Designing a minibinder against a DUF4219 domain-containing protein

The starting design is an 85-residue minibinder with three helices, set against a DUF4219 domain-containing protein from Endocarpon pusillum.

Target sequence: MDSSYDSSYEKARIPLLKGTEDYFSWSRVMKARLNRLKAWSPIVSDPPVNRGRTKAPITLARFREQFDQLDLDLDTNGWNQRQWDAAYEDYKEEIREFNEWQDKEKMALSEIIERLSPTVLTRMNRYSTPKTLWEALKQAYAAPLITEQLQALQNLLSL

Starting binder: SKRKKLKRIVKLLEKVEKNFRRLFSDDDDDDEDDDKFEHLGFLLKKLAKILKRAAKSKNKKKIKKAIKEAKDIVEEMKEILENSQ

The two are predicted to dock like this:
Amino acid sequence: MDSSYDSSYEKARIPLLKGTEDYFSWSRVMKARLNRLKAWSPIVSDPPVNRGRTKAPITLARFREQFDQLDLDLDTNGWNQRQWDAAYEDYKEEIREFNEWQDKEKMALSEIIERLSPTVLTRMNRYSTPKTLWEALKQAYAAPLITEQLQALQNLLSL
Amino acid sequence: SKRKKLKRIVKLLEKVEKNFRRLFSDDDDDDEDDDKFEHLGFLLKKLAKILKRAAKSKNKKKIKKAIKEAKDIVEEMKEILENSQ
Repeated sequence: MDSSYDSSYEKARIPLLKGTEDYFSWSRVMKARLNRLKAWSPIVSDPPVNRGRTKAPITLARFREQFDQLDLDLDTNGWNQRQWDAAYEDYKEEIREFNEWQDKEKMALSEIIERLSPTVLTRMNRYSTPKTLWEALKQAYAAPLITEQLQALQNLLSL
Repeated sequence: SKRKKLKRIVKLLEKVEKNFRRLFSDDDDDDEDDDKFEHLGFLLKKLAKILKRAAKSKNKKKIKKAIKEAKDIVEEMKEILENSQ
């Protein structure tokens, strides 16, 4: 029964991102790790929409209050209870989806941060979601490599 | 010779194509980035076609024209990448 493989060993395989020369190897292995942890979706997708909002679901008490305010014409055959049961099931699913997303987001952010050098981390400390952090890292450390290579190409074209 | 220079250019272009694909294979959902990356991809394909055709040509006039067009395309790509901040 050796099901608890040490994830810290797996983390040590990911090189630190120190600069542009590390980006492609770092990003490839980091993406693979986040996929294995089922935490890649917060980097490429938006959070689930909750009642047209991307924020935390309302509290149960607030939800109950809003349901009671619908002022449905009362039906003595139990119609209001059936409406509540259906709405409450939808509300519970909304809570579950938000919590799952939030857990994935926190995991992705933590895993990325753990493999940034102190210099890179300081430069990137204003990004609080994994999606914005990943894009900022790509712009800071991947795009300049392409620009540098295009400049080398342009220099050869000018000779 | 100009043919050796063009072979070096095509080889570097292949490295650029490889790194560009690696940079933009992450399937970002940002609409602004999608439009930018689509245009960059188009320019890169155009650049590759022009330079690979020039590398096979023996016509110095066509090679000179191709190099001029390639310079313009590279400049446009650099501007797009630099203005994506």

Binder helices 1 and 3 lie along the target's largely hydrophobic C-terminal helix. From helix 1, I9 and L12 meet target L153, N19 hydrogen-bonds to target Q149, and R22 and L23 reach target F24. From helix 3, I67 rests on target L157, V74 and M77 on target L150, and L81 on target I146.

All structures and binding changes here come from computational prediction, not measurement. Each design mutates the running best, initially the starting binder. Mutations always refer to the binder, and any residue numbered above 85 belongs to the target.

1. The L12F+R22L+M77I change is predicted to hurt binding severely. In the starting binder, L12 touches target A152 and L153, R22 lies against target F24, and M77 meets target L150. The variant cannot be placed reliably on the target, so there are no new contacts to explain the loss.

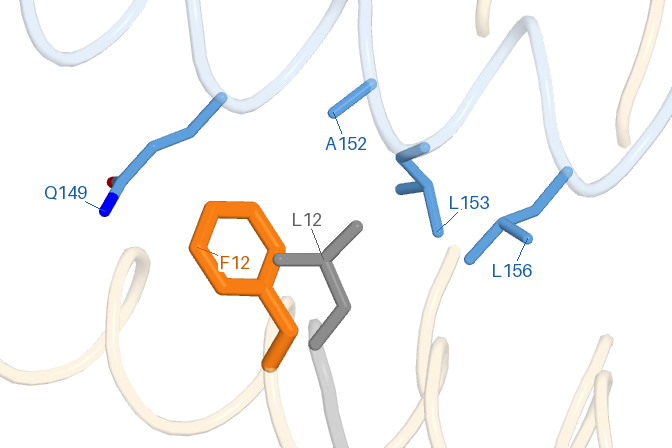
L12F is overlaid on the earlier design's pose near target Q149, A152, L153 and L156, with the old side chain gray, the new one orange and target residues blue. In every panel, a dashed line is a polar contact in that particular model; the discussion ignores those that don't recur across predictions.

2. In the event of V16I+F20L+R22M, affinity for the target is expected to increase. On helix 1, the larger I16 keeps target Q149 and adds L150, while L20 settles against target I146, which the phenylalanine only grazed. M22 holds target F24 and adds target R28, plausibly an easier neighbor for methionine than for another arginine. No single mutation can take the credit, and all three pass into the new running best.

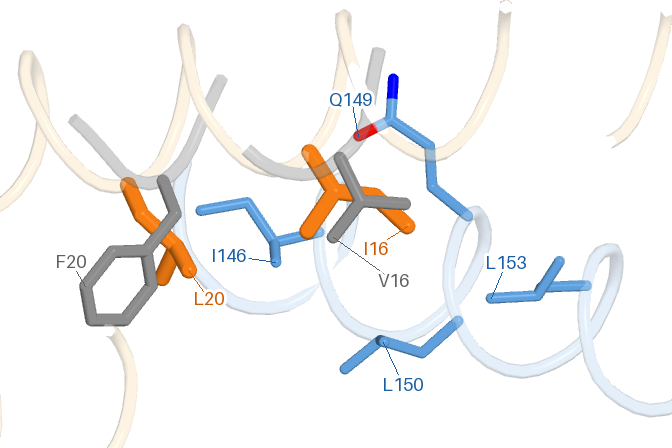
V16I and F20L are shown with target I146, Q149, L150 and L153.

3. The S84K variant is compared with the running best, and its predicted binding is equivalent. S84, in the binder's tail, by now only brushes target Q139, and the lysine finds no lasting partner. The position seems to contribute little, and serine stays.

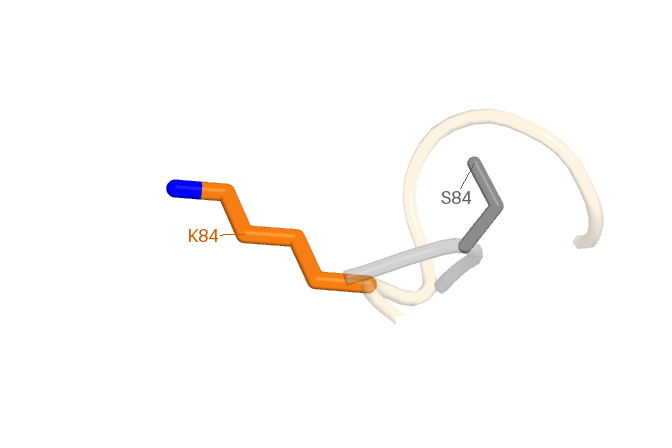
S84K is shown with the old binder overlaid on the new pose and no target residue near enough to draw.

4. Relative to the running best, I67A makes the design a better predicted binder. Alanine on helix 3 still touches target L157. Elsewhere, binder L51 gains target L153, binder D27 gains target V44, and binder K71 moves from L157 and S158 to Q154, though binder K5 loses its hydrogen bond to L159. The smaller side chain may let the helices settle differently. I67A is carried forward.

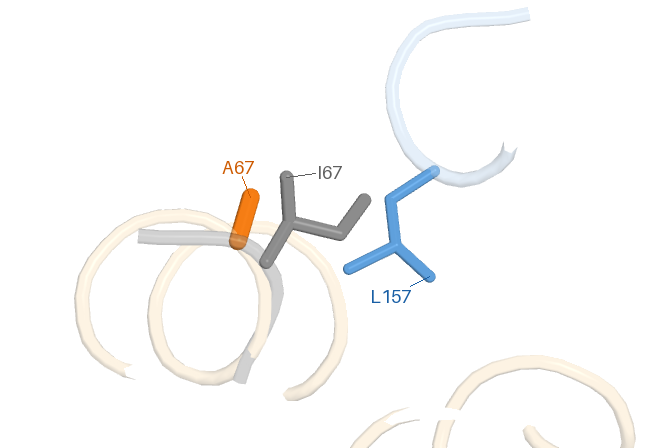
I67A is shown beside target L157, with the old binder overlaid on the new pose.

5. The I9M+N19S+M77Y change greatly hurts modelled binding. Beforehand, binder I9 touches L156, M77 touches L150, and N19 lies against target F24 and I146 while hydrogen-bonding to Q149. Serine may be too short to do the same, but with no dependable pose the cause stays open. The running best is unchanged.

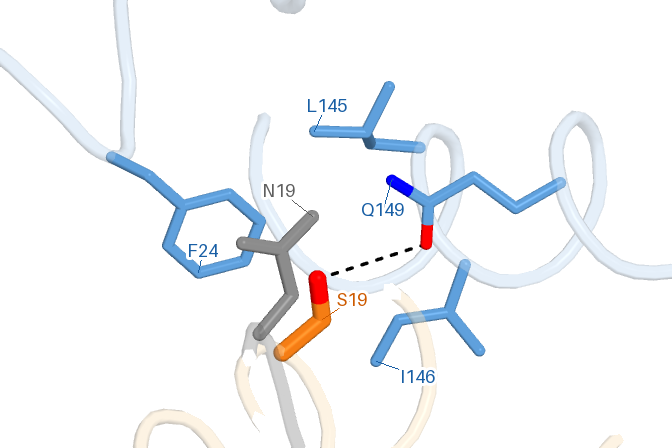
N19S is shown among target F24, L145, I146 and Q149.

6. With D27N+A67S+L81K, predicted affinity drops sharply. Binder residue 27 leaves target V44 and only skims K138, S67 lets go of L157, and residue 81 shifts from I146 to T147. Binder D26 also loses its salt bridge to K138. Putting polar groups where nonpolar ones met the target is a plausible cost, and none of the mutations is kept.

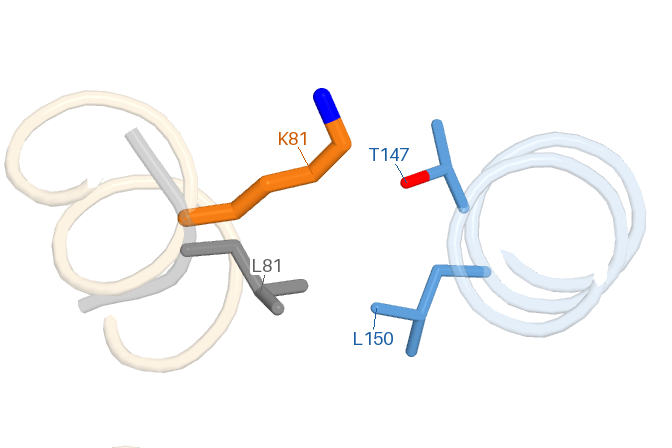
L81K is shown with target T147 and L150, the old binder overlaid on the new pose.

7. Set against the running best, the L20S+D27E+M77S variant is predicted to bind far worse. Binder S20 hardly reaches I146, and S77 still touches L150 but has much less nonpolar surface to offer. In the loop, binder E27 trades target V44 for a salt bridge to K138, which also brings it near the negative E135. Thinner packing and repulsion may both contribute, and the design is dropped.

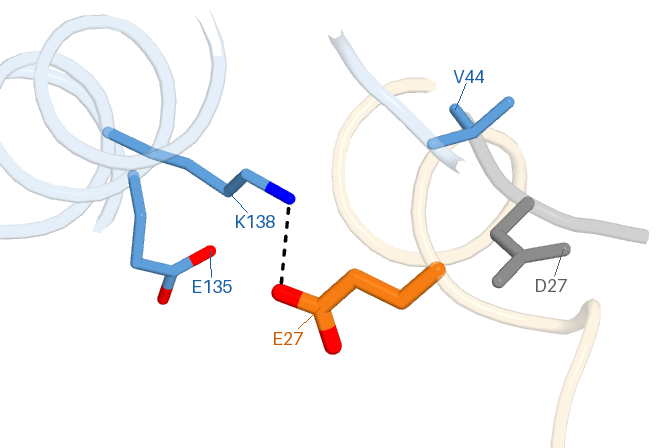
D27E is shown with target V44, E135 and K138.

8. Relative to the running best, D26E+K78I+E82A gives a poorer predicted binder. The binder's loop residue D26 forms salt bridges with target K31 and K138, hydrogen-bonds to W134, and holds target W40 through packing and a backbone hydrogen bond. The longer glutamate keeps W134 but turns to target Y23 and S27, giving up both salt bridges. Binder I78 swaps a hydrogen bond to Q151 for packing against L150 and Q151, and position 82 has no stable partner either way. The lost polar contacts are a likely cost, and the running best stands.

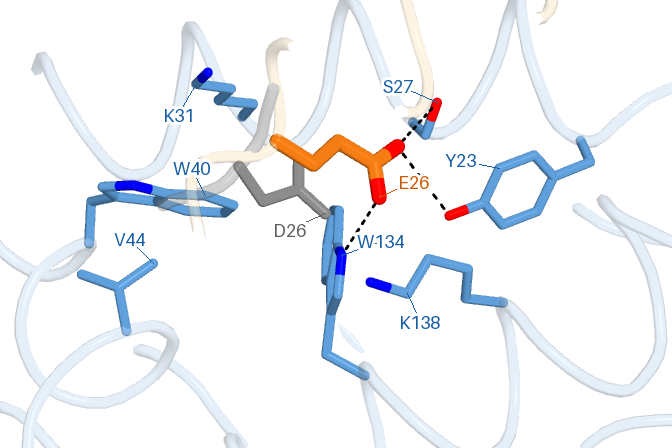
D26E is shown with target Y23, S27, K31, W40, W134 and K138.

9. The L12A change is neutral for predicted binding. L12 on helix 1 touches target Q149, A152 and L153, whereas alanine only just reaches L153. A side chain can evidently sit in the interface without adding much to it. The running best keeps leucine.

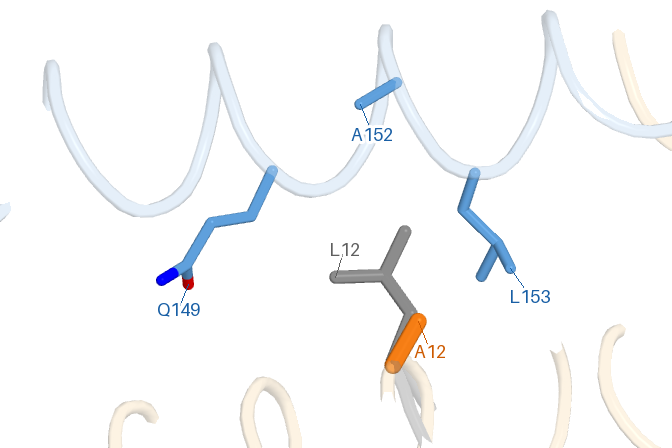
L12A is shown with target Q149, A152 and L153.

10. In the event of L20Y+A66F+Q85H, affinity is expected to fall steeply. Binder Y20 makes only glancing contact with I146, and binder N19 and L23 lose that residue too. F66 loses alanine's faint touch on L157, and H85 gives up Q139. One reading is that a bulky ring at position 20 disturbs the packing around I146, although this is not tested alone. The design is set aside.

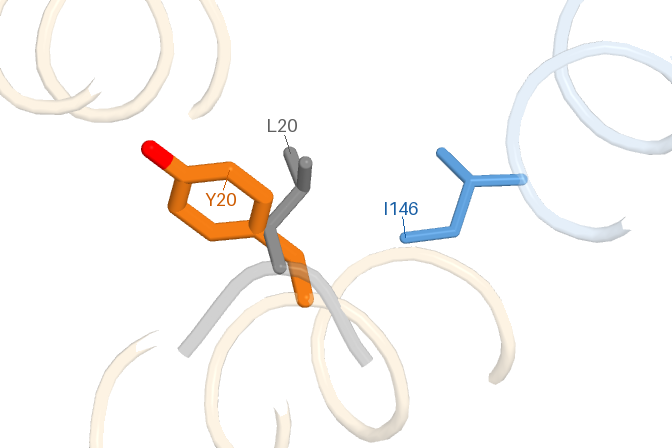
L20Y is shown beside target I146.

11. The L20S+L23I+A67V variant is weighed against the running best, and its computed binding is much worse. Both original leucines cover target I146, with binder L23 also on K138, while A67 meets L157. No trustworthy pose emerges, so damage around I146 is only an inference, though it agrees with the earlier design containing L20S. Nothing is carried forward.

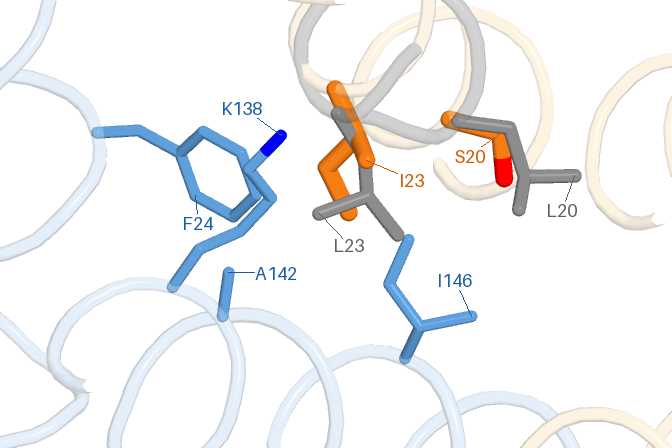
L23I and L20S are shown with target F24, K138, A142 and I146.

12. Relative to the running best, M22Y makes the design a poorer binder in the prediction. Like methionine, tyrosine touches target F24 and R28, and it adds hydrogen bonds to target S27 and R28. Nearby, however, binder L23 loses I146, binder D26 loses its salt bridge to K138, and binder D27 loses target V44. The ring seems to gain its contacts at its neighbors' expense, and methionine stays.

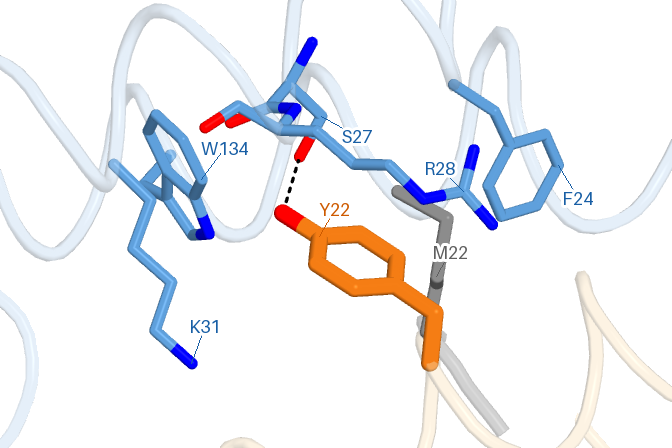
M22Y is shown with target F24, S27, R28, K31 and W134.

13. The L12F+L23Y+D26T change is predicted to hurt binding. Binder F12 keeps the same partners as leucine. Binder Y23 retains K138 and I146 and adds A142, A143 and a backbone hydrogen bond to K138. Binder T26, however, loses the aspartate's salt bridges and hydrogen bonds. That loss may outweigh any benefit from the ring, and the design is not kept.

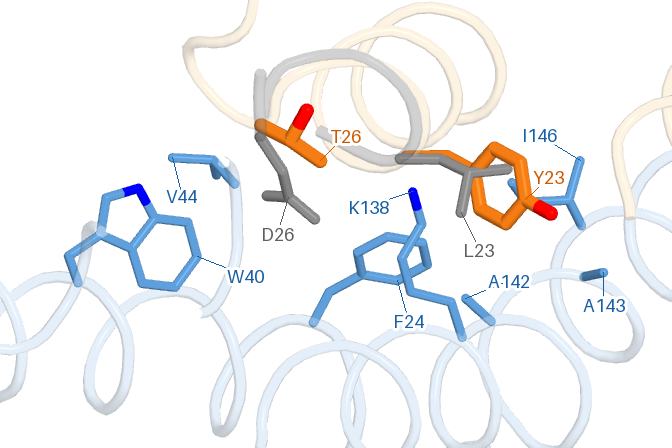
L23Y and D26T are shown with target F24, W40, V44, K138, A142, A143 and I146.

14. With V74L, affinity is expected to stay put. On helix 3, valine touches target L150, and leucine extends to L153 and Q154 as well. Binder L51 meanwhile loses L153, so the packing may simply be redistributed. Valine remains in the running best.

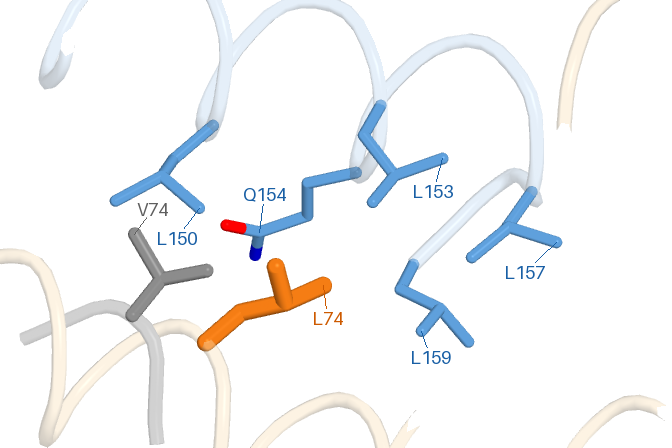
V74L is shown with target L150, L153, Q154, L157 and L159.

15. The D26N variant is compared with the running best, and its predicted binding is worse. Asparagine has nearly the shape of aspartate but no charge. It loses the salt bridges to target K31 and K138 and only brushes target W40, W134 and K138. This single mutation is the clearest evidence that the site favors a negative charge, and D26 stays.

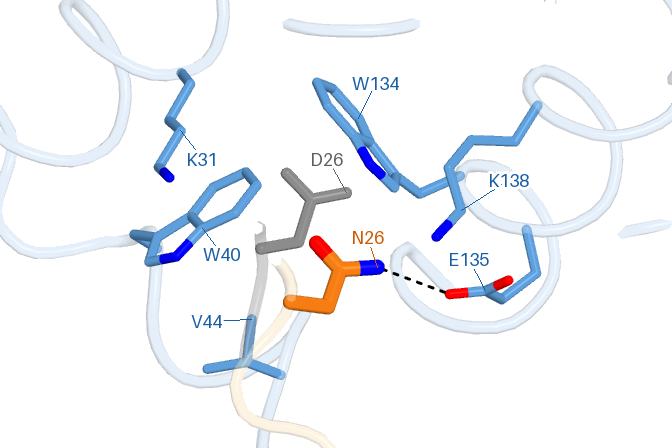
D26N is shown with target K31, W40, V44, W134, E135 and K138.

16. Relative to the running best, K15Y+L47Y+M77K yields a weaker modelled binder. Binder Y15 touches Q149 as lysine did, while Y47 on helix 2 loses leucine's light contact with L150 and L153. K77 leaves L150, probably because a charged tip suits that nonpolar surface poorly, and binder N19 and L23 come away from I146. The mutations are discarded.

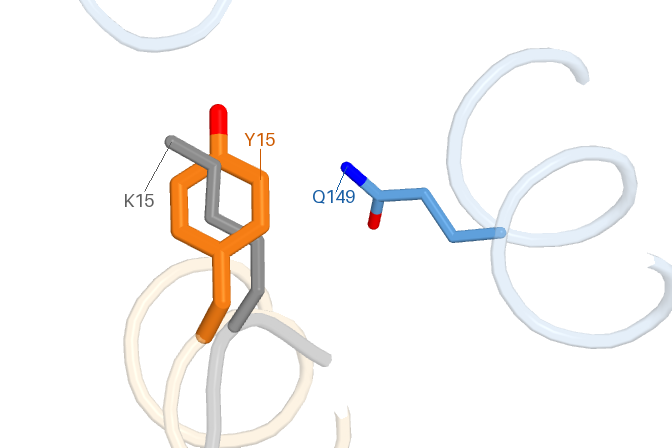
K15Y is shown beside target Q149.

17. The I16T+M22F+E82D change badly hurts predicted binding. Binder I16 had covered Q149, L150 and L153, M22 had met target F24 and R28, and binder E82 had no consistent partner. A smaller, polar residue at 16 or a ring at 22 could be responsible, but the variant's placement is too uncertain to tell. The running best holds.

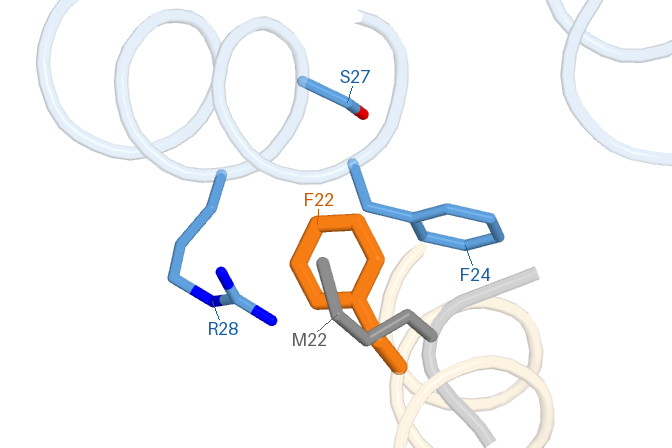
M22F is shown with target F24, S27 and R28.

18. In the event of L12A+L23F+A67R, affinity is predicted to increase. Binder F23 keeps K138 and I146, adds target F24, A142 and A143, and makes a backbone hydrogen bond to K138. R67 lies along L157 and hydrogen-bonds to its backbone, while binder A12 again scarcely reaches L153. Since L12A alone is neutral, the gain probably comes from L23F, A67R or both. All three enter the running best.

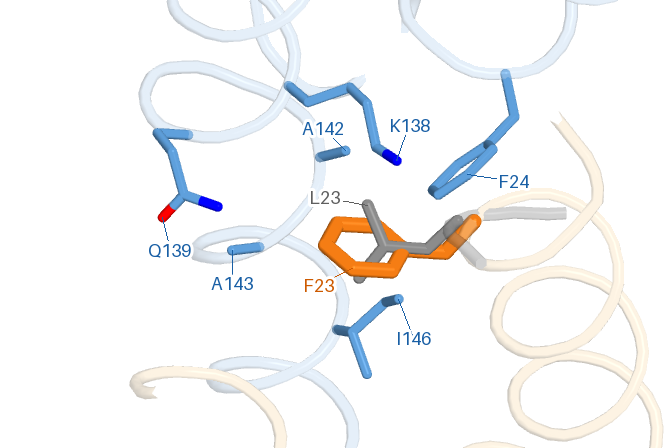
L23F is shown with target F24, K138, Q139, A142, A143 and I146.

Design 18 is the best overall. It differs from the start by L12A+V16I+F20L+R22M+L23F+I67R, its interface is modelled with confidence, and its predicted binding is far better than that of the starting design.

Final binder: SKRKKLKRIVKALEKIEKNLRMFFSDDDDDDEDDDKFEHLGFLLKKLAKILKRAAKSKNKKKIKKARKEAKDIVEEMKEILENSQ

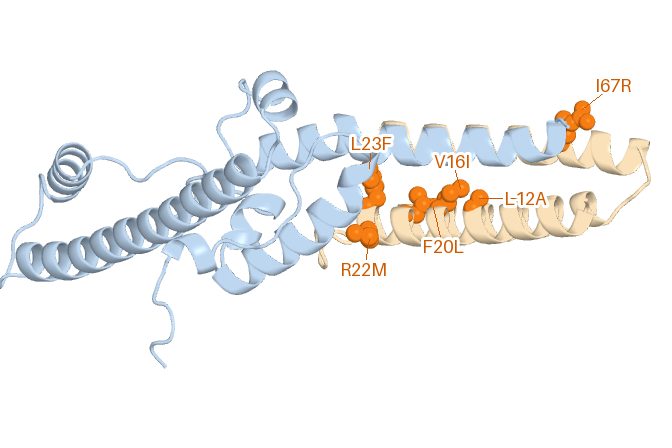
The final complex is shown with the target pale blue, the binder pale orange and the side chains that differ from the start as orange spheres.

Against this target, the predictions favor a nonpolar face fitted to I146, L150, L153 and L157. On the binder, I16, L20, V74, M77 and L81 supply much of it, helped by L47 and L51 from helix 2. The best design also has a flexible methionine at 22 against target F24, a phenylalanine at 23 reaching from target F24 to A142 and I146, and N19 hydrogen-bonded to Q149. Most of the mutations behind these choices come in combination, so their individual worth is inferred.

The clearest polar preference is for aspartate at binder position 26, beside target K31, W40, W134 and K138, since every design that replaces it fares worse. At position 67, alanine is favored over isoleucine, and the best design uses an arginine that reaches the backbone of L157. Alanine at 12, leucine at 74 and lysine at 84 make little difference.

The predictions disfavor tyrosine at 22 and designs that put serine or tyrosine at 20, replace M77, or bring polar side chains to 16 or 81. They favor added contacts only where the packing around target I146 and the anchor at binder D26 both survive.